Tuning a nanobody against a bacterial chemoreceptor zinc-binding domain

Target, a bacterial chemoreceptor zinc-binding domain-containing protein: MNDSEKKEKINAAISAHFAWFGRIKNAIATGKSEFNPDVVKADSKCEFGQWIYSDMRGMCPNEKVFQDIRTTHAEFHKLASEALSMALSGQQAAATNEIAPSGKLTILSGKLVLLLRQL

Starting binder, a 122-residue nanobody (VHH): QVQLVESGGGLVQAGASLRLSCAASGSGLGEPMVIIGWYRQAPGKQRELVAAILMSVGLTNYADSVKGRFTISRDRAKNMVYLQMNSLKPEDTAVYYCNFFLVRGVPITESWGQGTQVTVSS

The predicted pose of the binder on its target:
Amino acid sequence: MNDSEKKEKINAAISAHFAWFGRIKNAIATGKSEFNPDVVKADSKCEFGQWIYSDMRGMCPNEKVFQDIRTTHAEFHKLASEALSMALSGQQAAATNEIAPSGKLTILSGKLVLLLRQL
Amino acid sequence: QVQLVESGGGLVQAGASLRLSCAASGSGLGEPMVIIGWYRQAPGKQRELVAAILMSVGLTNYADSVKGRFTISRDRAKNMVYLQMNSLKPEDTAVYYCNFFLVRGVPITESWGQGTQVTVSS
Repeated sequence: MNDSEKKEKINAAISAHFAWFGRIKNAIATGKSEFNPDVVKADSKCEFGQWIYSDMRGMCPNEKVFQDIRTTHAEFHKLASEALSMALSGQQAAATNEIAPSGKLTILSGKLVLLLRQL
Repeated sequence: QVQLVESGGGLVQAGASLRLSCAASGSGLGEPMVIIGWYRQAPGKQRELVAAILMSVGLTNYADSVKGRFTISRDRAKNMVYLQMNSLKPEDTAVYYCNFFLVRGVPITESWGQGTQVTVSS
């Protein structure tokens, strides 16, 4: 994979995961979603997750960077699932707090982007 | 658009310190997912990450080669990012670039400064 292809794949992953903020905002506003929190929780099913569990390890500068990416991504899916579940169960204020600028999901997304900038 | 202006580069002896500054201006700086970082490029080498900071909460990341010697910090009120470079070595000689990285949807926005030269002589 050349550097341009790697950058595109990383940016696509960042954009795809950032889309969860919009989806959760919509669920907060409407009380409905086409996404099932139990499915969202699984970090291995998205395209980026499939890359993590296939050949990303060899592209990382060391094992710690790889494990930090993997665990941060898994935690992102867990928190996105929780925020979506809150939005669907009438806990709109709690869900809003998770996606706020200083919220847990926002911090975790930023950590993932920081880690990916090392590749 | 974001504009980035680096300053603080120069010629120093091995073991010395320098502090680089990056002044950021423009739209998007207040967004929750703004990362400002320092990259460097030595002659004949690829540009590499040195350090980066998530502007909203101050979370940092460093290249292994600079850990313990370099510190990235920010002043959110002034939209300034600093790189304190201690115990400089000749291999730190490079052009240092400030980078702005914003995620708020598609597309991702990235901007670069013009760079500031750091030369460390033995």

The site is mostly helical. Target I14, F18, V113 and L114 offer nonpolar surface beside G110, with charged K7 and R117 nearby and P101 in a loop. Residues are numbered sequentially along each chain, not by an antibody scheme. Every structure here, and every gain, loss or tie, is a computational estimate rather than a measurement. Each trial makes substitutions in the binder and is compared with the baseline, the best design up to that point.

1. What does T60I do in CDR2, where the threonine only grazes target L114? The variant is level with the baseline by the score and is not kept. I60 finds no steady contact, so its added nonpolar surface probably goes unused.

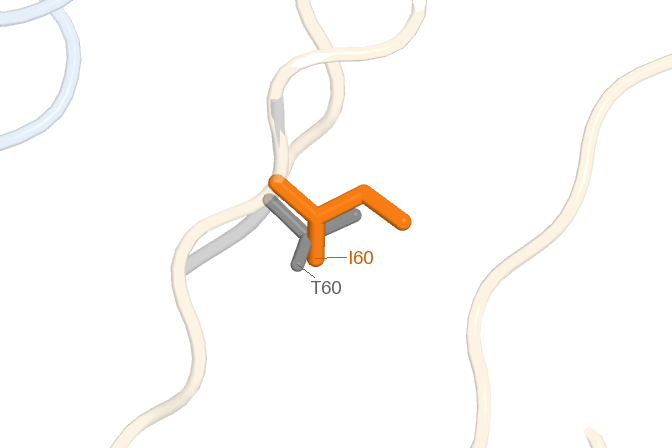
Close-up of T60I, with the old side chain gray and the new one orange; target residues, blue in these views, are too distant to appear here. Dashes in these pictures mark polar contacts in a single prediction; the text follows the consensus of the predictions, so the two can differ.

2. In CDR3, F101 rests on target I14, V113 and R117, while E110 forms salt bridges with target K7 and R117. How does F101W+E110Q fare? It underperforms in silico by a wide margin. W101 keeps V113 and R117 but leaves I14, and Q110 has no steady partner. An oversized ring and the missing negative charge are both plausible causes, which this pair cannot separate.

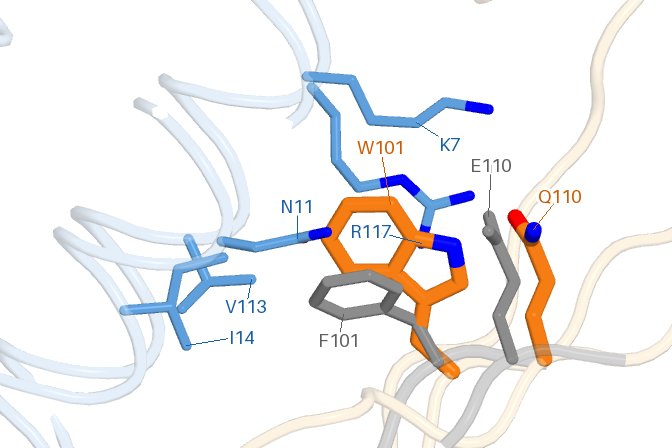
F101W+E110Q with target K7, N11, I14, V113 and R117.

3. CDR3 residue I108 lies against target N11 and I14. What follows from I108R? The substitution is predicted to destabilize the complex. R108 retains only N11, and the salt bridge from binder E110 to target K7 disappears. Arginine likely covers I14 poorly, and its positive charge may disturb the nearby ion pair.

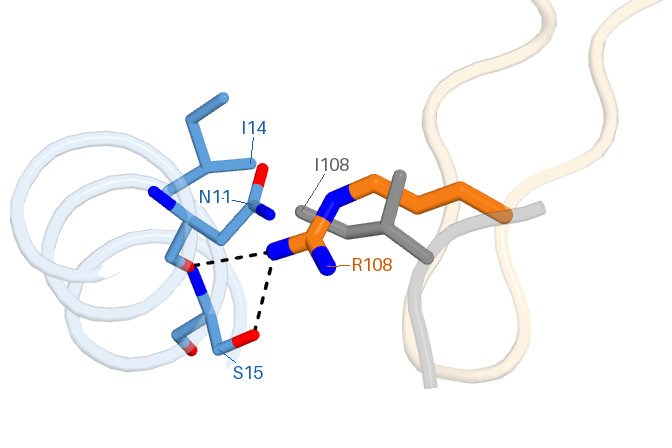
I108R with target N11, I14 and S15.

4. What about L54I+V103I, given that L54 in CDR2 sits on target G110 and V103 in CDR3 meets target I14 and F18? The pair is inferior by the score. Both keep their partners, with I54 adding target L114 and I103 adding target V113, but binder M33 loses target S109 and binder V57 loses target I107. The altered shapes may shift neighboring loops, so local gains need not help overall.

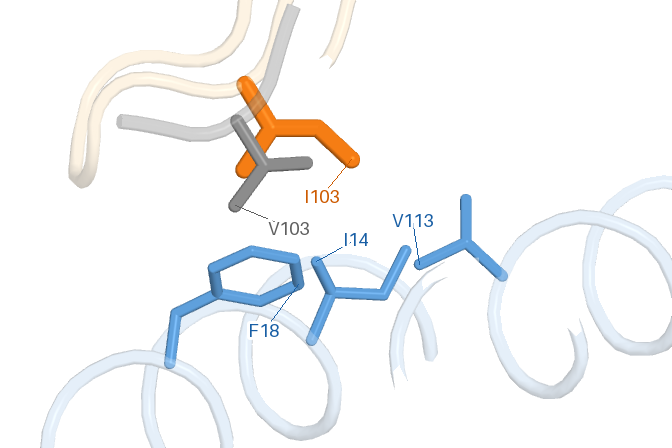
V103I with target I14, F18 and V113.

5. G30 in CDR1 and G58 in CDR2 have no steady target contact, and V57 in CDR2 leans on target I107. How does G30S+V57Y+G58A compare? It outperforms the baseline in silico and replaces it. Y57 keeps I107 and hydrogen-bonds to the backbone of target P101, although binder P32 slips off that proline. S30 and A58 remain out of contact. Tyrosine's reach may help, as may the stiffening from replacing glycines, but none of the three is tested alone.

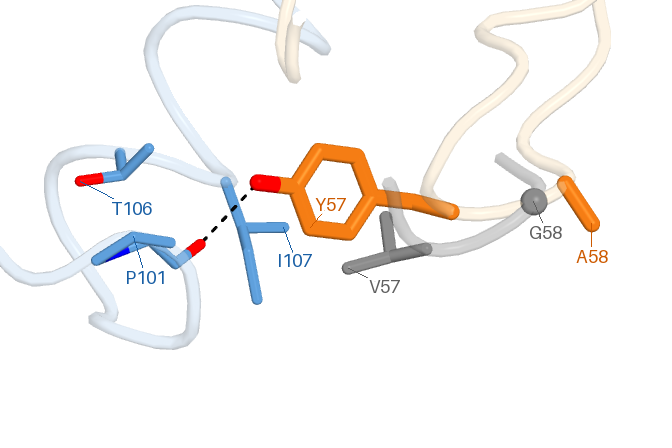
V57Y+G58A with target P101, T106 and I107.

6. What happens with F101H alone, at the CDR3 ring that covers target I14, V113 and R117? A large destabilization of the complex is predicted, and no reliable binding arrangement emerges. Histidine is aromatic but smaller and more polar, which probably suits this largely nonpolar patch poorly.

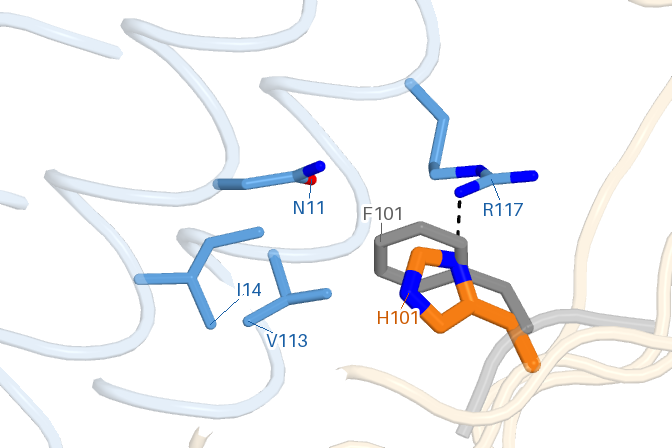
F101H with target N11, I14, V113 and R117.

7. M33 in CDR1 contacts target F18, T106 and G110; Y57 engages target P101 and I107; L59 in CDR2 skims target I107, K111 and L114. Where does M33E+Y57K+L59A land? It is far inferior by the score, and its placement on the target is uncertain. Putting charges against mostly nonpolar surface could be costly, though no single substitution can be blamed.

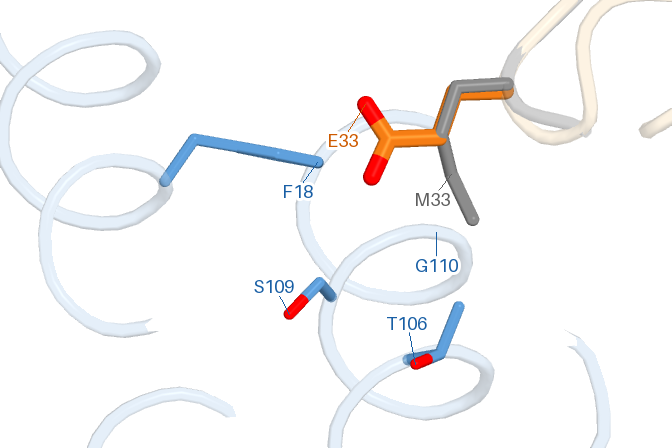
M33E, with the variant laid onto the baseline's pose, beside target F18, T106, S109 and G110.

8. In CDR2, I53 brushes target L114, L59 lightly meets target I107, K111 and L114, and N61 lies against target L114 and Q118. What is the effect of I53S+L59P+N61E? The variant greatly underperforms in silico and yields no trustworthy model of the complex. Serine and proline might unsettle the structure of CDR2, or glutamate might sit badly beside L114.

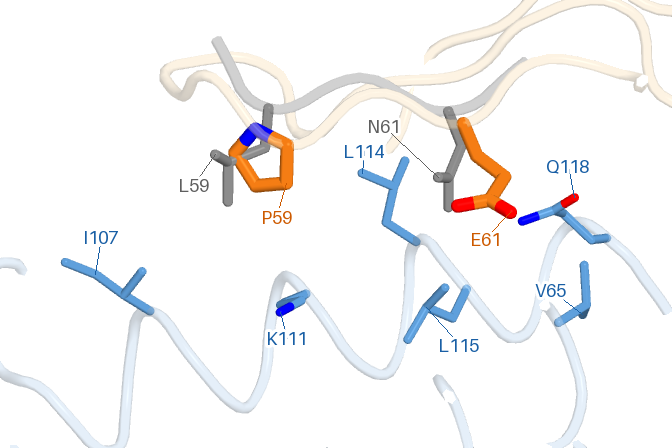
N61E+L59P, with the variant laid onto the baseline's pose, beside target V65, I107, K111, L114, L115 and Q118.

9. M33 and L54 both cover target G110, and M33 also reaches target F18 and T106. What does M33T+L54H do? It is predicted to destabilize the complex severely. T33 holds only F18, H54 has no steady contact, and binder Y57 loses its hydrogen bond to target P101. Glycine leaves a shallow space on a helix, which these more polar side chains apparently fail to fill.

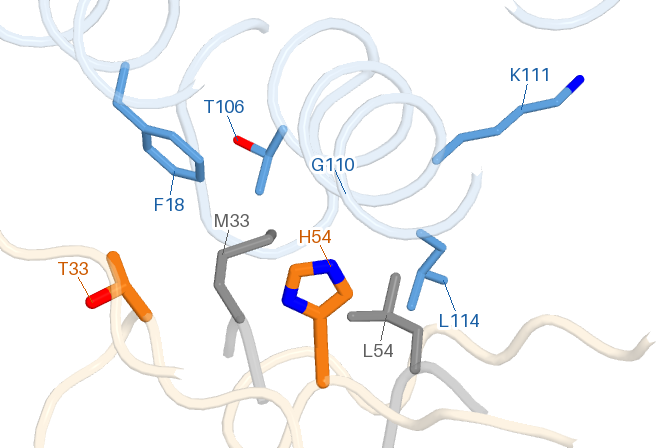
M33T+L54H with target F18, T106, G110, K111 and L114.

10. How does F101V fare, putting a small nonpolar side chain where phenylalanine spans target I14, V113 and R117? It is inferior to the baseline by the score. V101 merely grazes R117, and binder I108 loses target N11 and I14. Taken with the histidine result, this suggests that the position needs both bulk and nonpolar character.

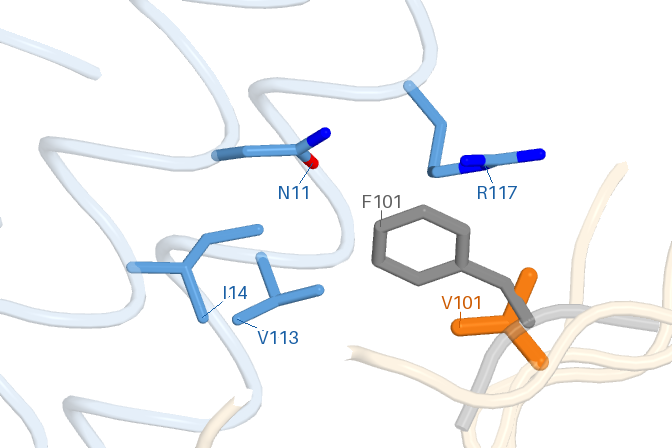
F101V with target N11, I14, V113 and R117.

11. Y57 touches target I107 and hydrogen-bonds to target P101, while E110 pairs with target K7 and R117. What comes of Y57V+E110Y? In silico, it underperforms heavily. V57 contacts target S102 and I107 without the hydrogen bond, and Y110 has no steady partner. Both variants that remove E110 do much worse, which points to its charge, although each carries a second substitution.

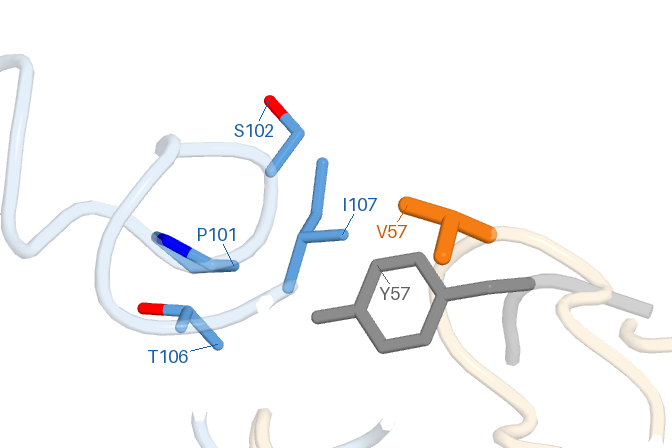
Y57V with target P101, S102, T106 and I107.

12. P32 in CDR1 has no steady target contact in the current baseline. What does P32V change? It is predicted to stabilize the complex and becomes the baseline. V32 settles against target P101, while binder Y39 gives up a hydrogen bond to the backbone of target R117. The gain belongs to this one substitution and probably reflects nonpolar contact with the target's proline, or a less constrained CDR1 backbone.

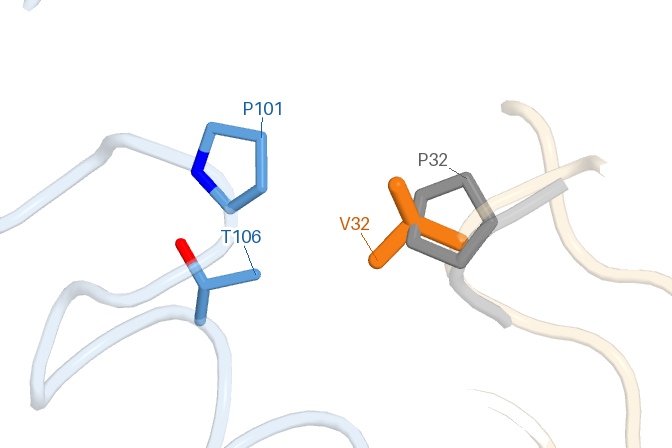
P32V with target P101 and T106.

13. I35 in CDR1 presses on target V113, L114 and R117, and L59 just reaches target I107 and L114. How does I35K+L59S compare? By the score it is far inferior. The binder adopts a different pose, with K35 hydrogen-bonding to target Q50 and S59 to target D55. A lysine among nonpolar residues and next to an arginine plausibly disfavors the original arrangement, though serine may contribute.

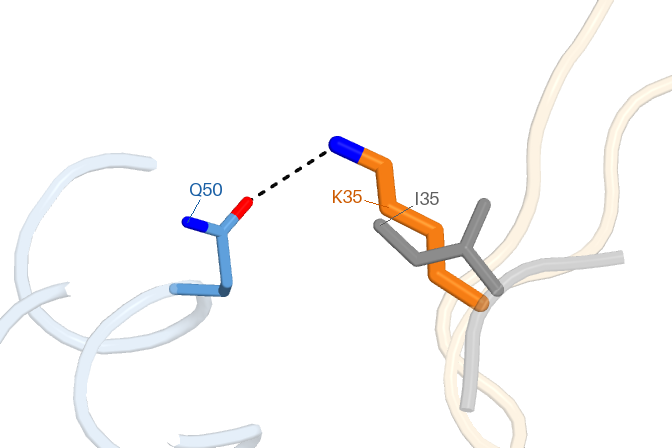
I35K with target Q50, the baseline binder laid onto the variant's pose.

14. I35 contacts target V113, L114 and R117, L54 covers target G110, and I108 meets target N11 and I14. What results from I35L+L54P+I108L? The predicted destabilization is large, and the binder cannot be placed with confidence. Proline could distort CDR2, but the two leucines also change the shape of contacting side chains, so the cause stays open.

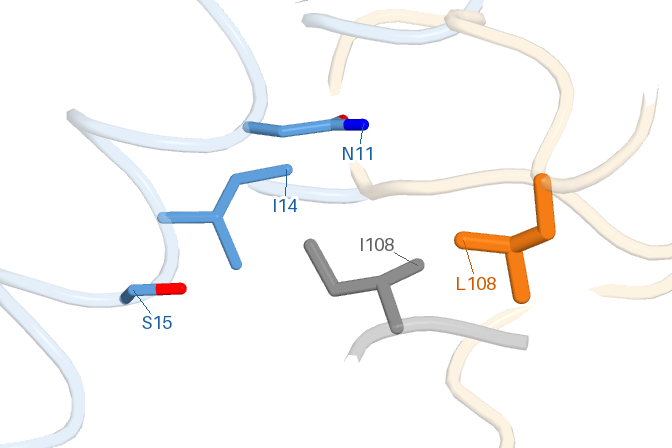
I108L, with the variant laid onto the baseline's pose, beside target N11, I14 and S15.

15. Neither V34 in CDR1 nor P107 in CDR3 steadily touches the target. What does V34A+P107E do? The pair is superior by the score and is adopted as the baseline. Both new residues stay out of contact, so their own interactions with the target do not explain the result. Elsewhere, binder L54 gains target L114, Y57 packs against target P101 and V106 gains target A19, while N61 loses its packing on L114. The loops may be settling differently.

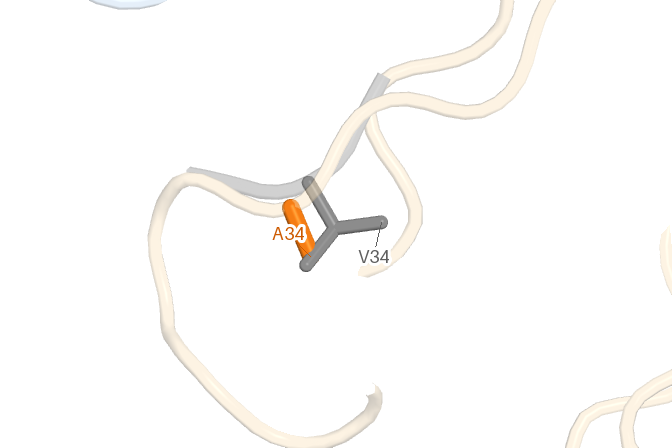
V34A, with no target residue near enough to be drawn.

16. I35 now rests on target V113 and L114. How does I35V fare? No appreciable change in stability is predicted, and the baseline stands. V35 keeps L114 but not V113, suggesting that a slightly smaller branched nonpolar residue is enough.

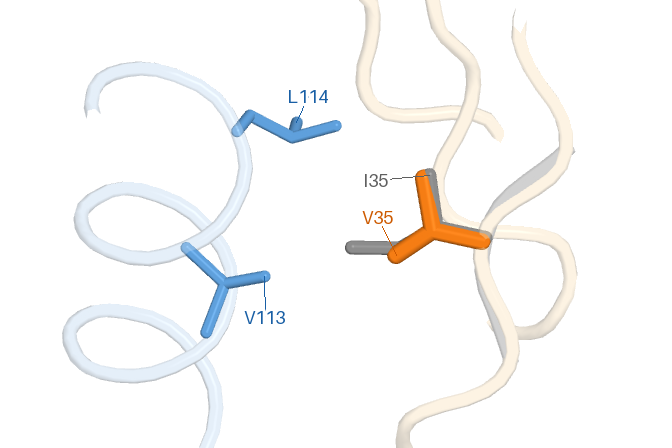
I35V with target V113 and L114.

The best design overall comes from trial 15 and carries G30S+P32V+V34A+V57Y+G58A+P107E. It far outperforms the starting nanobody in silico, and its interface is predicted with confidence.

Final binder: QVQLVESGGGLVQAGASLRLSCAASGSGLSEVMAIIGWYRQAPGKQRELVAAILMSYALTNYADSVKGRFTISRDRAKNMVYLQMNSLKPEDTAVYYCNFFLVRGVEITESWGQGTQVTVSS

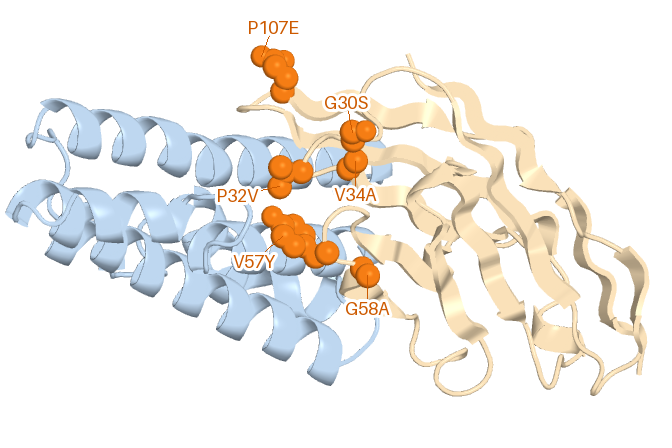
The whole final complex, with the target pale blue, the binder pale orange and side chains that differ from the start as orange spheres.

The predictions favor a nonpolar center with polar anchors around it. The clearest preferences are for phenylalanine at binder 101, over target I14, V113 and R117, and for isoleucine rather than arginine at binder 108, over target N11 and I14. Binder 35 accepts isoleucine or valine against target L114. Combined substitutions suggest keeping binder M33 and L54 over target G110, and an acidic residue at binder 110 between target K7 and R117. Binder Y39 and N99 also hydrogen-bond to target R117 in the model, though neither is varied.

At the edge, the predictions favor valine at binder 32 against target P101 and, less certainly, tyrosine at binder 57 reaching that proline's backbone. They disfavor charged or polar replacements in the nonpolar center, a smaller side chain at binder 101, and the combinations that put proline into CDR2 or remove binder E110.